Mutating a minibinder against a bacterial nucleotidyltransferase domain protein

The starting design is a helical, 64-residue minibinder that lies against a bacterial polymerase beta nucleotidyltransferase domain-containing protein, mainly through its first helix. All structures and effects here are computed, not measured.

Target: MMERLFRSKLRAKILGWFFTHVDERFFVRQLQSLLTEDSTNLSRELARLESLKILISETEGRQKYFKVNKDCPFYEEMKGLVFKTIGVVGTIKKSLEKVPGIKYAFIYGSFAKNQEHMESDIDLMVIGKGNLDEMEEMISQAENQLRRTISITSYSLKEFREKAGLKDPFILNVLKEPKVMLIGNKDEIRRP

Starting binder: QLTKEQKREIGEIMLELLKEFEEIGSSESILKALKSVKKFFKNHGISEDLIKEIEELMKEIESQ

In silico complex, binder last:
């Protein structure tokens, strides 16, 4: 299955970075530092992605930089796939992991139903004892990186289960609709 | 203009990204991503055998 896993992970890092920073250019040395990767493997993958017209490069002085090729016929589809999968999930999860006490966290709404547009809000539910000010600060950083608004709804576990027991329409709807889990197990959320 | 081989290679890259997403996402979210990629492959004439690979992976995930 995954003898190519090392190359696959490097490629995912590269694509995830570029497609969350589509208007920026990066020199190879910058990418080595940002992605913590070996220069030989990085240069080889960048050249391959350029040959496929996913990235383009130009030389400025003695340095070569890369940026996303927005003229690629697959640009919008690739951006949507990478952004939704690796870009959004990875970024938000990383920010939330800095906040102790979170028991469950998931994305719901249009993003989870695969009905989002690139400018749609990302609906985030957080359940647990996480400090609200810390959580909002970390998510603000994710918002800046993603250039998307993240709409947070937060409950303690007790509050969430009380509202579910009272058949709160919003909570029931969230429980039955698709979710992208970031922290915790989906089946555990459904248990009273 | 991309060649048939380049289109196939782009399709393979998208499948590799989905397998990385499987490591960090839920079965429901990966199934939705697979459906989206399948639609993309059909719309852009990407290899029919890659489309079949997506369908087999979806069935495997749904049977678990």
């Amino acid at each position: 299955m995954m003898e190519r896993l090392f190359r696959s992970k490097l490629r995912a890092k590269i694509l995830g970075w570029f497609f969350t920073h589509v208007d920026e250019r990066f020199f190879v040395r910058q990418l080595q530092s940002l992605l913590t990767e070996d220069s030989t493997n990085l240069s080889r993958e960048l050249a391959r992605l350029e040959s496929l017209k996913i990235l383009i490069s130009e030389t400025e002085g003695r340095q070569k930089y890369f940026k996303v090729n927005k003229d690629c016929p697959f640009y919008e589809e690739m951006k949507g796939l990478v952004f939704k999968t690796i870009g959004v999930v990875g970024t938000i999860k990383k920010s939330l992991e800095k906040v102790p006490g979170i028991k469950y966290a998931f994305i719901y709404g249009s993003f989870a139903k695969n009905q989002e547009h690139m400018e749609s809000d990302i609906d985030l539910m957080v359940i647990g004892k996480g400090n609200l000010d810390e959580m909002e600060e970390m998510i603000s950083q994710a918002e800046n990186q993603l250039r998307r608004t993240i709409s947070i709804t937060s409950y303690s576990l007790k509050e969430f289960r009380e509202k579910a027991g009272l058949k709160d329409p919003f909570i029931l709807n969230v429980l039955k609709e698709p979710k992208v889990m970031l922290i915790g197990n989906k089946d555990e959320i459904r248990r009273p | 203009q991309l060649t048939k081989e380049q289109k196939r290679e782009i399709g393979e890259i998208m499948l590799e990204l989905l397998k990385e997403f499987e490591e960090i996402g839920s079965s429901e979210s990966i199934l939705k991503a697979l459906k989206s990629v399948k639609k993309f492959f059909k719309n852009h004439g990407i290899s029919e055998d890659l489309i079949k690979e997506i369908e087999e992976l979806m069935k495997e995930i749904e049977s678990q």

On binder helix 1, Ile10, Met14, Leu17, Leu18, Phe21 and Ile24 cover a largely hydrophobic target surface that includes Phe74, Met78, Leu81, Ile86 and Val89. Alongside them, binder glutamates 9, 16, 20 and 23 pair with basic target residues. From helix 2, Val37 meets target Leu81, while Phe40 and His44 rest on target Phe74. This is the first working design.

1. The first mutant carries I13W, E16D, K19S and E20K, and is predicted to bind far more loosely than the working design. It has no reliable pose, so any explanation is inference. Asp16 has less reach than the glutamate that pairs with target Arg4 and Arg11, and Lys20 could repel Glu20's partner, target Lys9.

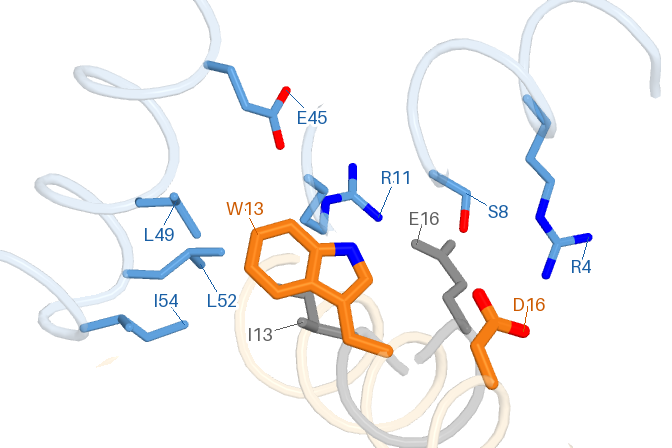
I13W and E16D, with old side chains in gray, new ones in orange, and target residues including Arg4 and Arg11 in blue. Each close-up shows one of several predicted models, with close polar atoms joined by dashes; the text goes by what most predictions agree on, which may be fewer bonds.

2. With M14Q, E16I, I24F and E28K, predicted affinity slips. The mutant's placement is uncertain, but it makes the side chain facing target Met78 and Leu81 polar, and removes acids that pair with target Arg4, Arg11 and Lys186. Any of these changes, or the extra bulk beside target Val89, could contribute.

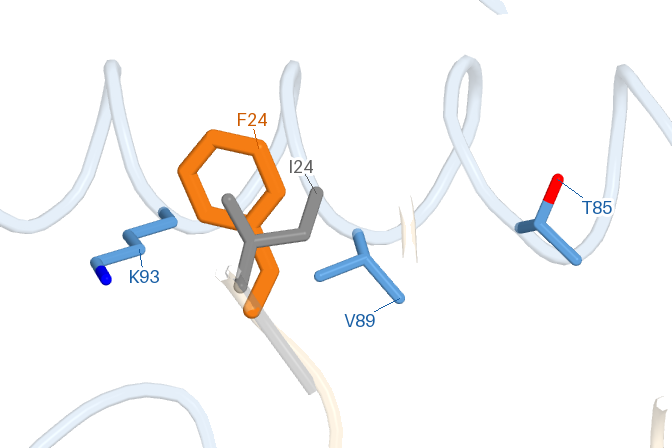
I24F laid onto the earlier pose, with target Thr85, Val89 and Lys93.

3. The L2E, E20Q, K32V and V37F mutant should bind less tightly than the working design. Leu2 sits against target Lys53 and Phe74, whereas Glu2 only grazes target Pro73 and Phe74. Gln20 loses the salt bridge to target Lys9, and binder Gln6 loses its hydrogen bond to the target Ser51 backbone. These losses seem likelier causes than Phe37, which still meets target Leu81.

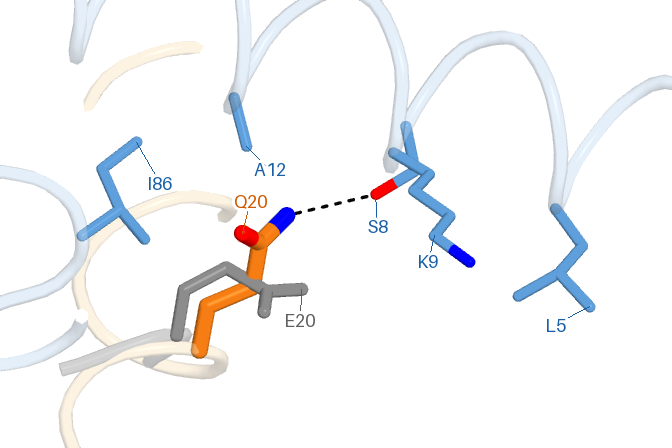
E20Q with target Ser8, Lys9 and Ala12.

4. For I10L, E20Q, E23L and K32F, the prediction is a decline from the working design. Both glutamates that pair with target Lys9 are gone, and the side chain against target Phe74 changes shape. Without a dependable pose, neither can be singled out.

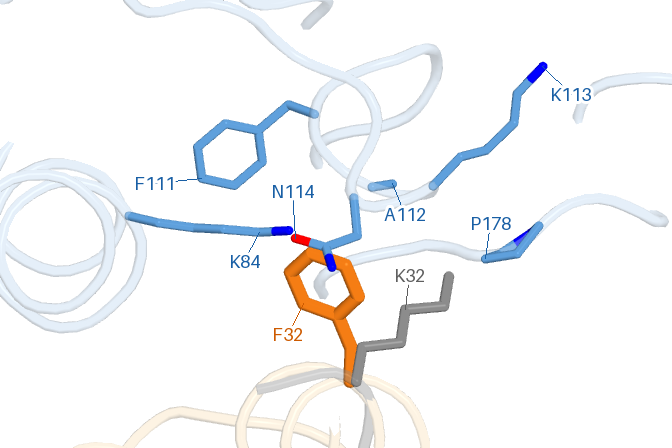
K32F overlaid on the earlier pose, with target Ala112, Lys113 and Asn114.

5. Next come E9D, L18K, E20R and E28D, giving a much looser predicted binder. No convincing pose emerges. Lys18 brings a charge to where leucine covers target Leu81, and burying an unpaired charge is usually costly. Arg20 may add repulsion from target Lys9.

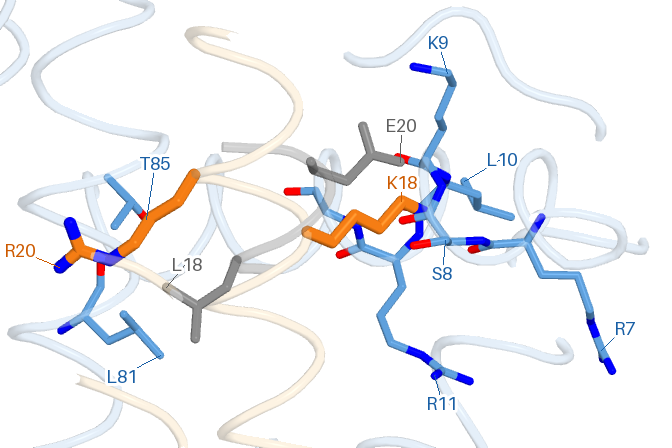
E20R and L18K on the earlier pose, with target Lys9, Leu81 and Thr85.

6. When M14V and E20W are made, modelled affinity drops. Val14 keeps methionine's partners, target Met78 and Leu81. Trp20 lies on target Thr85 and Ile86 instead of pairing with target Lys9, and binder Glu23 loses its bridge to that lysine too. The new packing apparently fails to compensate, even with an added hydrogen bond from binder Ser29 to the target Ala112 backbone.

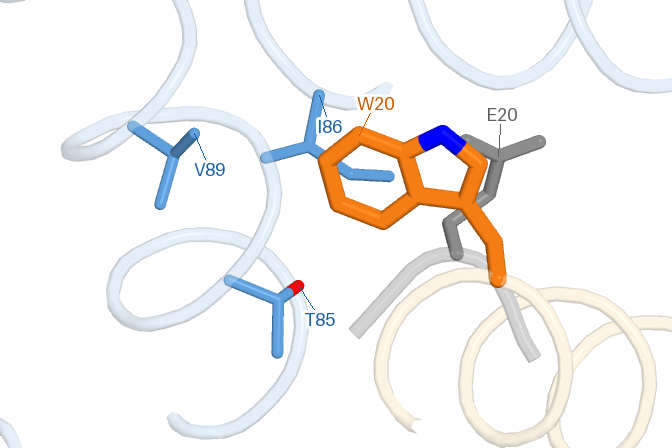
E20W with target Thr85, Ile86 and Val89, the old binder laid onto the new pose.

7. The L2F, Q6L, E9T and L18E mutant is expected to bind far less tightly than the working design. Its pose is unresolved. Leu6 cannot make glutamine's side-chain hydrogen bond to target Ser51, Thr9 cannot form a salt bridge with target Arg48, and Glu18 would put a charge against target Leu81.

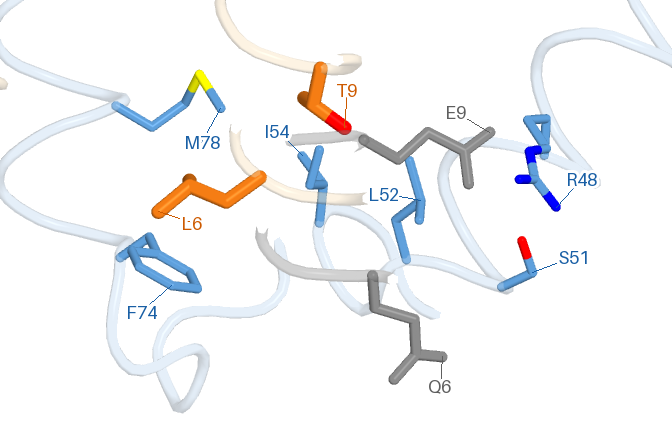
Q6L and E9T on the earlier pose, with target Arg48, Ser51 and Leu52.

8. For Q6F, I13H, E28Y and F40N, the computed result is a steep decline. The original residues touch target Ser51, Arg11, Lys186 and Phe74, respectively, so several parts of the interface change at once. There is no trustworthy pose to show which matters most.

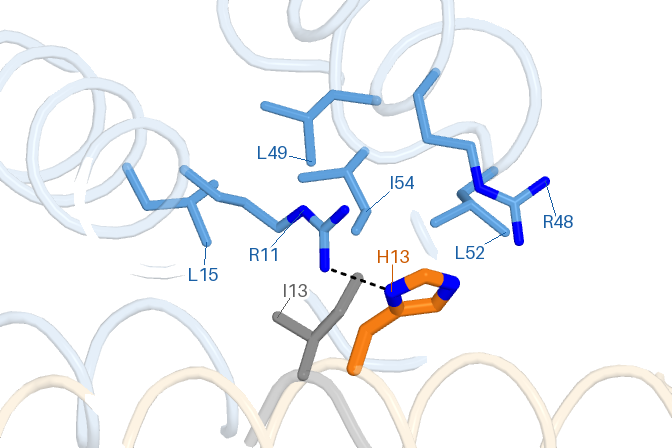
I13H with target Arg11, Leu15 and Leu52.

9. Here the mutations are L2D, I13W, M14D and F21M, and predicted binding is much looser. The binder cannot be placed with confidence. Asp14 is a reasonable suspect, since a short acid is a poor substitute for methionine against target Met78 and Leu81, but Trp13 might also crowd target Arg11.

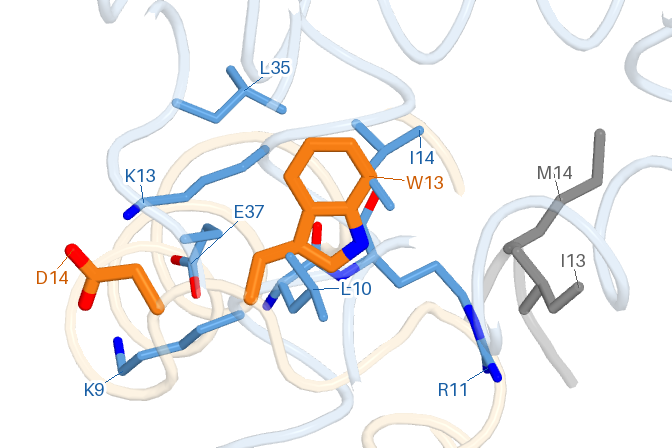
I13W and M14D overlaid on the earlier pose, with target Lys9, Leu10 and Arg11.

10. With L17Y and F40H, expected affinity falls. Tyr17 keeps leucine's contacts with target Ala12 and Leu15 but trades target Ile86 for Leu81 and Val82. His40 retains phenylalanine's partners and adds a hydrogen bond to target Glu77. Losses elsewhere may outweigh this: the salt bridges to target Lys9 disappear, and binder Phe21 leaves target Val89.

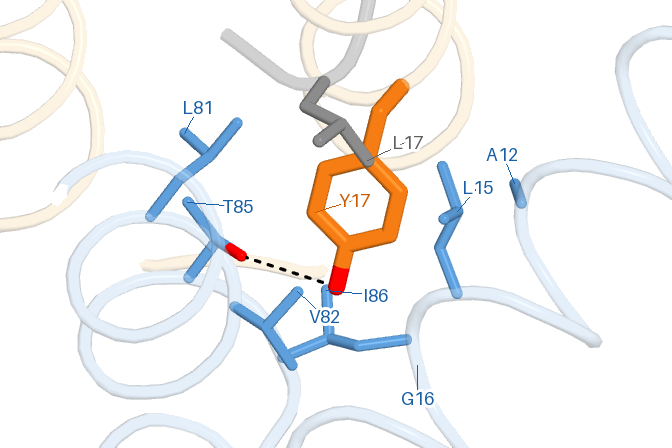
L17Y with target Ala12, Leu15, Leu81 and Val82.

11. The E9Q, F21V, F40V and E56N mutant should bind about as well as the working design. Gln9 replaces the salt bridge to target Arg48 with a hydrogen bond. Val21 keeps target Thr85 while swapping target Val89 for Ile86, Val40 still reaches target Phe74 and Glu77, and position 56 stays off the interface. Neither aromatic ring looks essential, but these mutations are not carried forward.

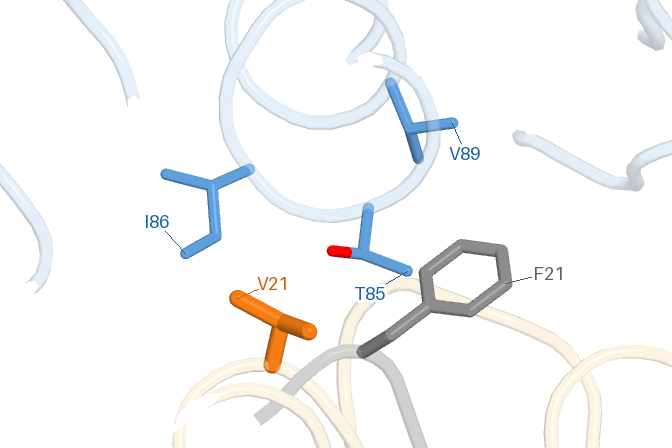
F21V with target Thr85, Ile86 and Val89.

12. Pairing Q6N with I10Y gives a looser predicted binder. Tyr10 keeps isoleucine's contact with target Phe74, spreads onto nearby residues and hydrogen bonds to the target Leu52 backbone. However, the shorter Asn6 loses the bond to target Ser51, the pose shifts, and binder Glu20 parts from target Lys9. The local gain may come at the expense of the overall fit.

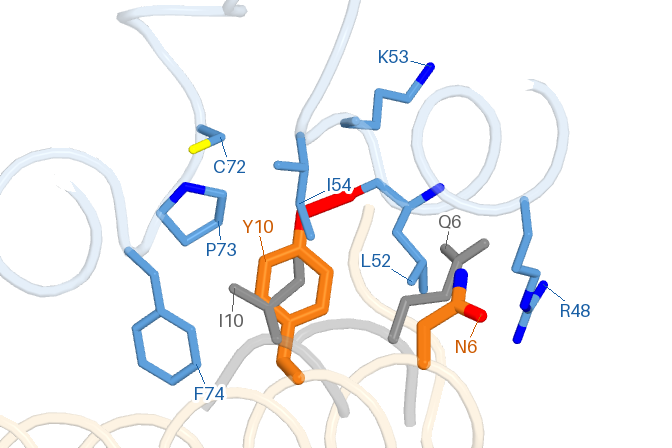
I10Y and Q6N with target Leu52, Ile54, Pro73 and Phe74.

13. For G25Y and F40A, the prediction is an improvement over the working design. Gly25, in the loop after helix 1, has no lasting target contact, whereas Tyr25 lies against target Lys84 and Val180 and hydrogen bonds to that lysine's backbone. Ala40 still touches target Phe74 and Glu77. The binder shifts, moving its Leu17 from target Ala12 to Val82. The new anchor plausibly helps, though the smaller residue 40 may too. This becomes the working design.

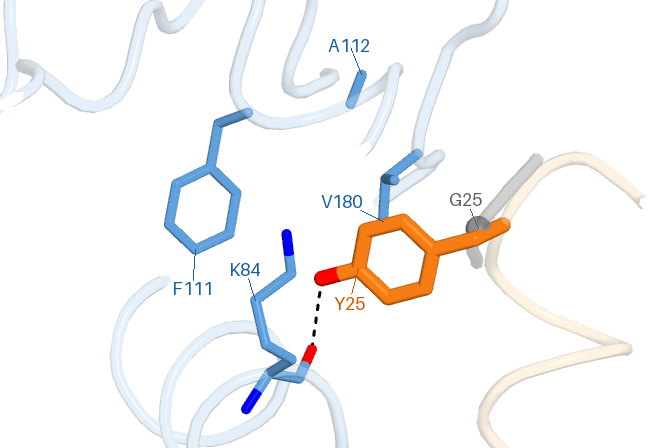
G25Y with target Lys84 and Val180, the old binder laid onto the new pose.

14. When E9Q, E22A, S36M and H44V are added, predicted affinity climbs. Gln9 exchanges salt bridges with target Arg11 and Arg48 for a hydrogen bond to the latter. Val44 keeps histidine's contact with target Phe74 but not Pro73, and neither Ala22 nor Met36 touches the target consistently. The contacts do not explain the gain. All four mutations are kept.

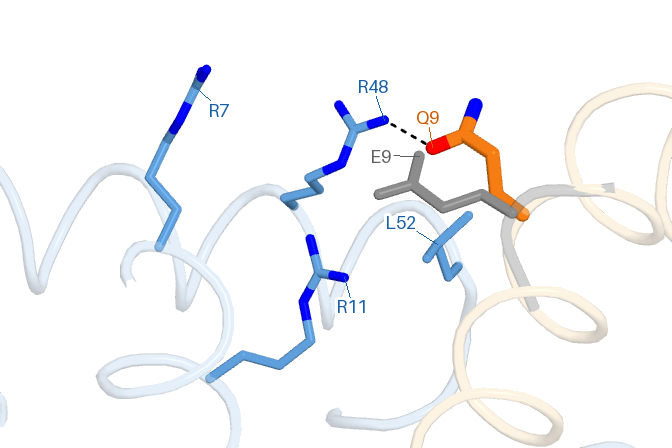
E9Q with target Arg11, Arg48 and Leu52.

15. The I24L, N43R, I46V and L57M mutant should bind more tightly than the working design. Asn43 has no regular partner on the target, but the longer, positive Arg43 forms a salt bridge with target Glu77 and a hydrogen bond to the target Pro73 backbone. Leu24 and Val46 keep their predecessors' contacts and Met57 is off the interface, so arginine is the likeliest contributor, though it is not tested alone. All four join the working design.

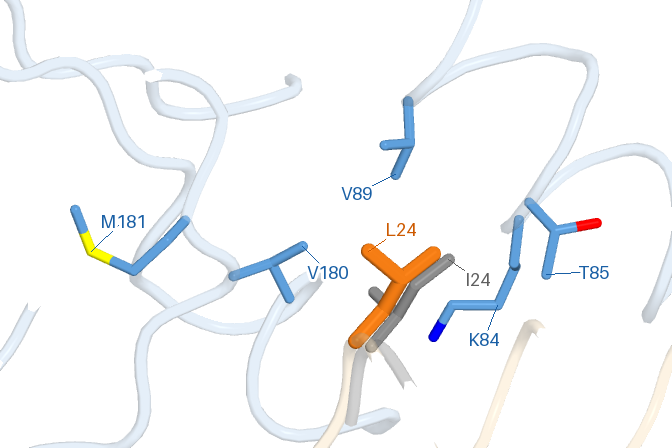
I24L with target Thr85, Val89 and Val180.

16. For Q6S, S26R, K32H and A40P, computed affinity declines sharply. Ser6 loses the hydrogen bond to target Ser51, and Arg26 loses serine's contact with target Pro178. His32 settles against target Asn114, but Pro40 leaves target Glu77 and only brushes Phe74. Proline lacks the backbone NH that a helix relies on, so it may distort helix 2 and contribute to the accompanying shift in pose.

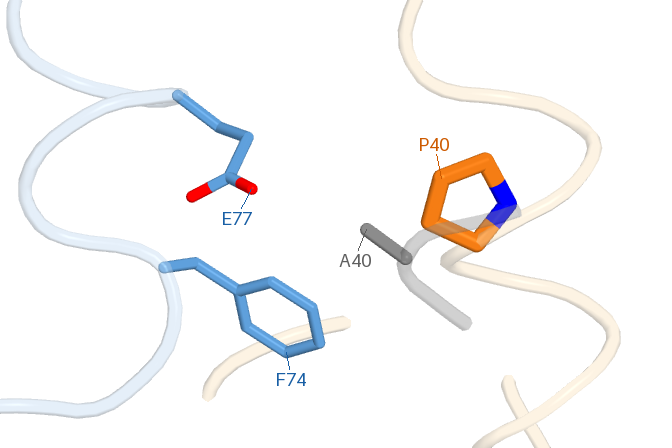
A40P with target Phe74 and Glu77.

17. This mutant combines I13V, L17I, F41M and R43E, and is predicted to be a far looser binder than the working design. Val13 and Met41 retain their partners, target Arg11 and Phe74, while Ile17 loses target Phe6. Glu43 makes none of arginine's interactions and may be repelled by target Glu77, which fits a preference for positive charge here.

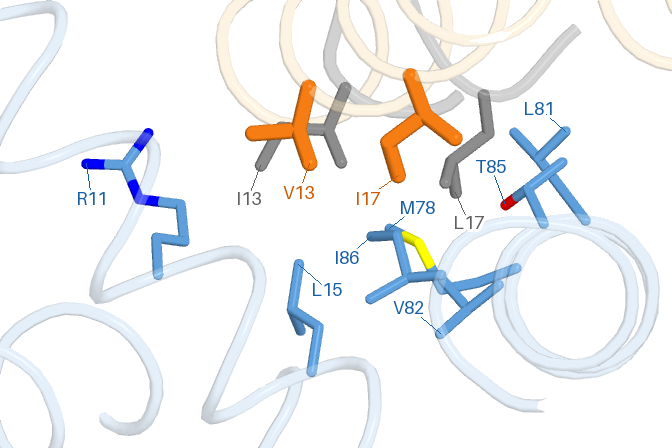
L17I and I13V with target Arg11, Leu81 and Val82.

The best design overall is mutant 15, predicted to bind far more tightly than the start. It carries E9Q, E22A, I24L, G25Y, S36M, F40A, N43R, H44V, I46V and L57M.

Final binder: QLTKEQKRQIGEIMLELLKEFAELYSSESILKALKMVKKAFKRVGVSEDLIKEIEEMMKEIESQ

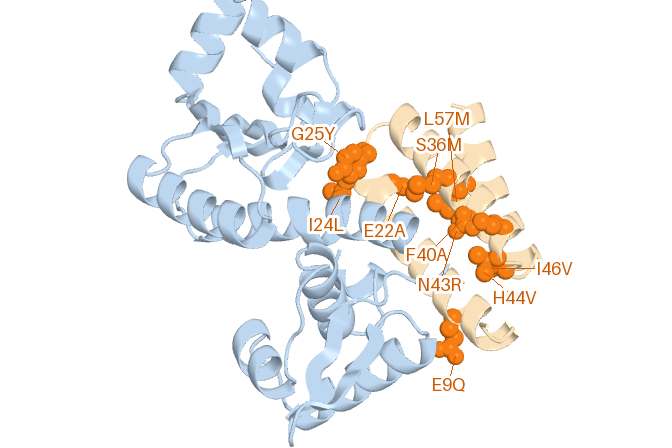
The final complex, with the target in pale blue, the binder in pale orange, and side chains that differ from the start as orange spheres.

So what does this target want? Every mutant changes several residues, so preferences at single positions remain inferences. The predictions favor a hydrophobic face on helix 1, with binder Ile10, Met14, Leu17, Leu18, Phe21 and Leu24 following the target surface from Phe74 through Leu81 to Val89. On and just after helix 2, binder Ala40, Phe41, Val44 and Val46 gather around target Phe74, and a small side chain suffices at position 40.

Around that core, the predictions favor side chains long enough to hydrogen bond to the target's backbone: glutamine at binder position 6 for Ser51, tyrosine at 25 for Lys84, and arginine at 43 for Pro73, where it also pairs with target Glu77. The starting salt bridges appear less essential. Binder position 9 accepts glutamine, and although every mutant replacing Glu20 fares worse, that residue ends up against target Thr85 without its bridge to Lys9.

The predictions argue against charges at binder positions 14 and 18, an acid at 43 and proline at 40. They also give no support for replacing binder Gln6, Ile13 or Leu17, since every mutant that does so is expected to bind more weakly.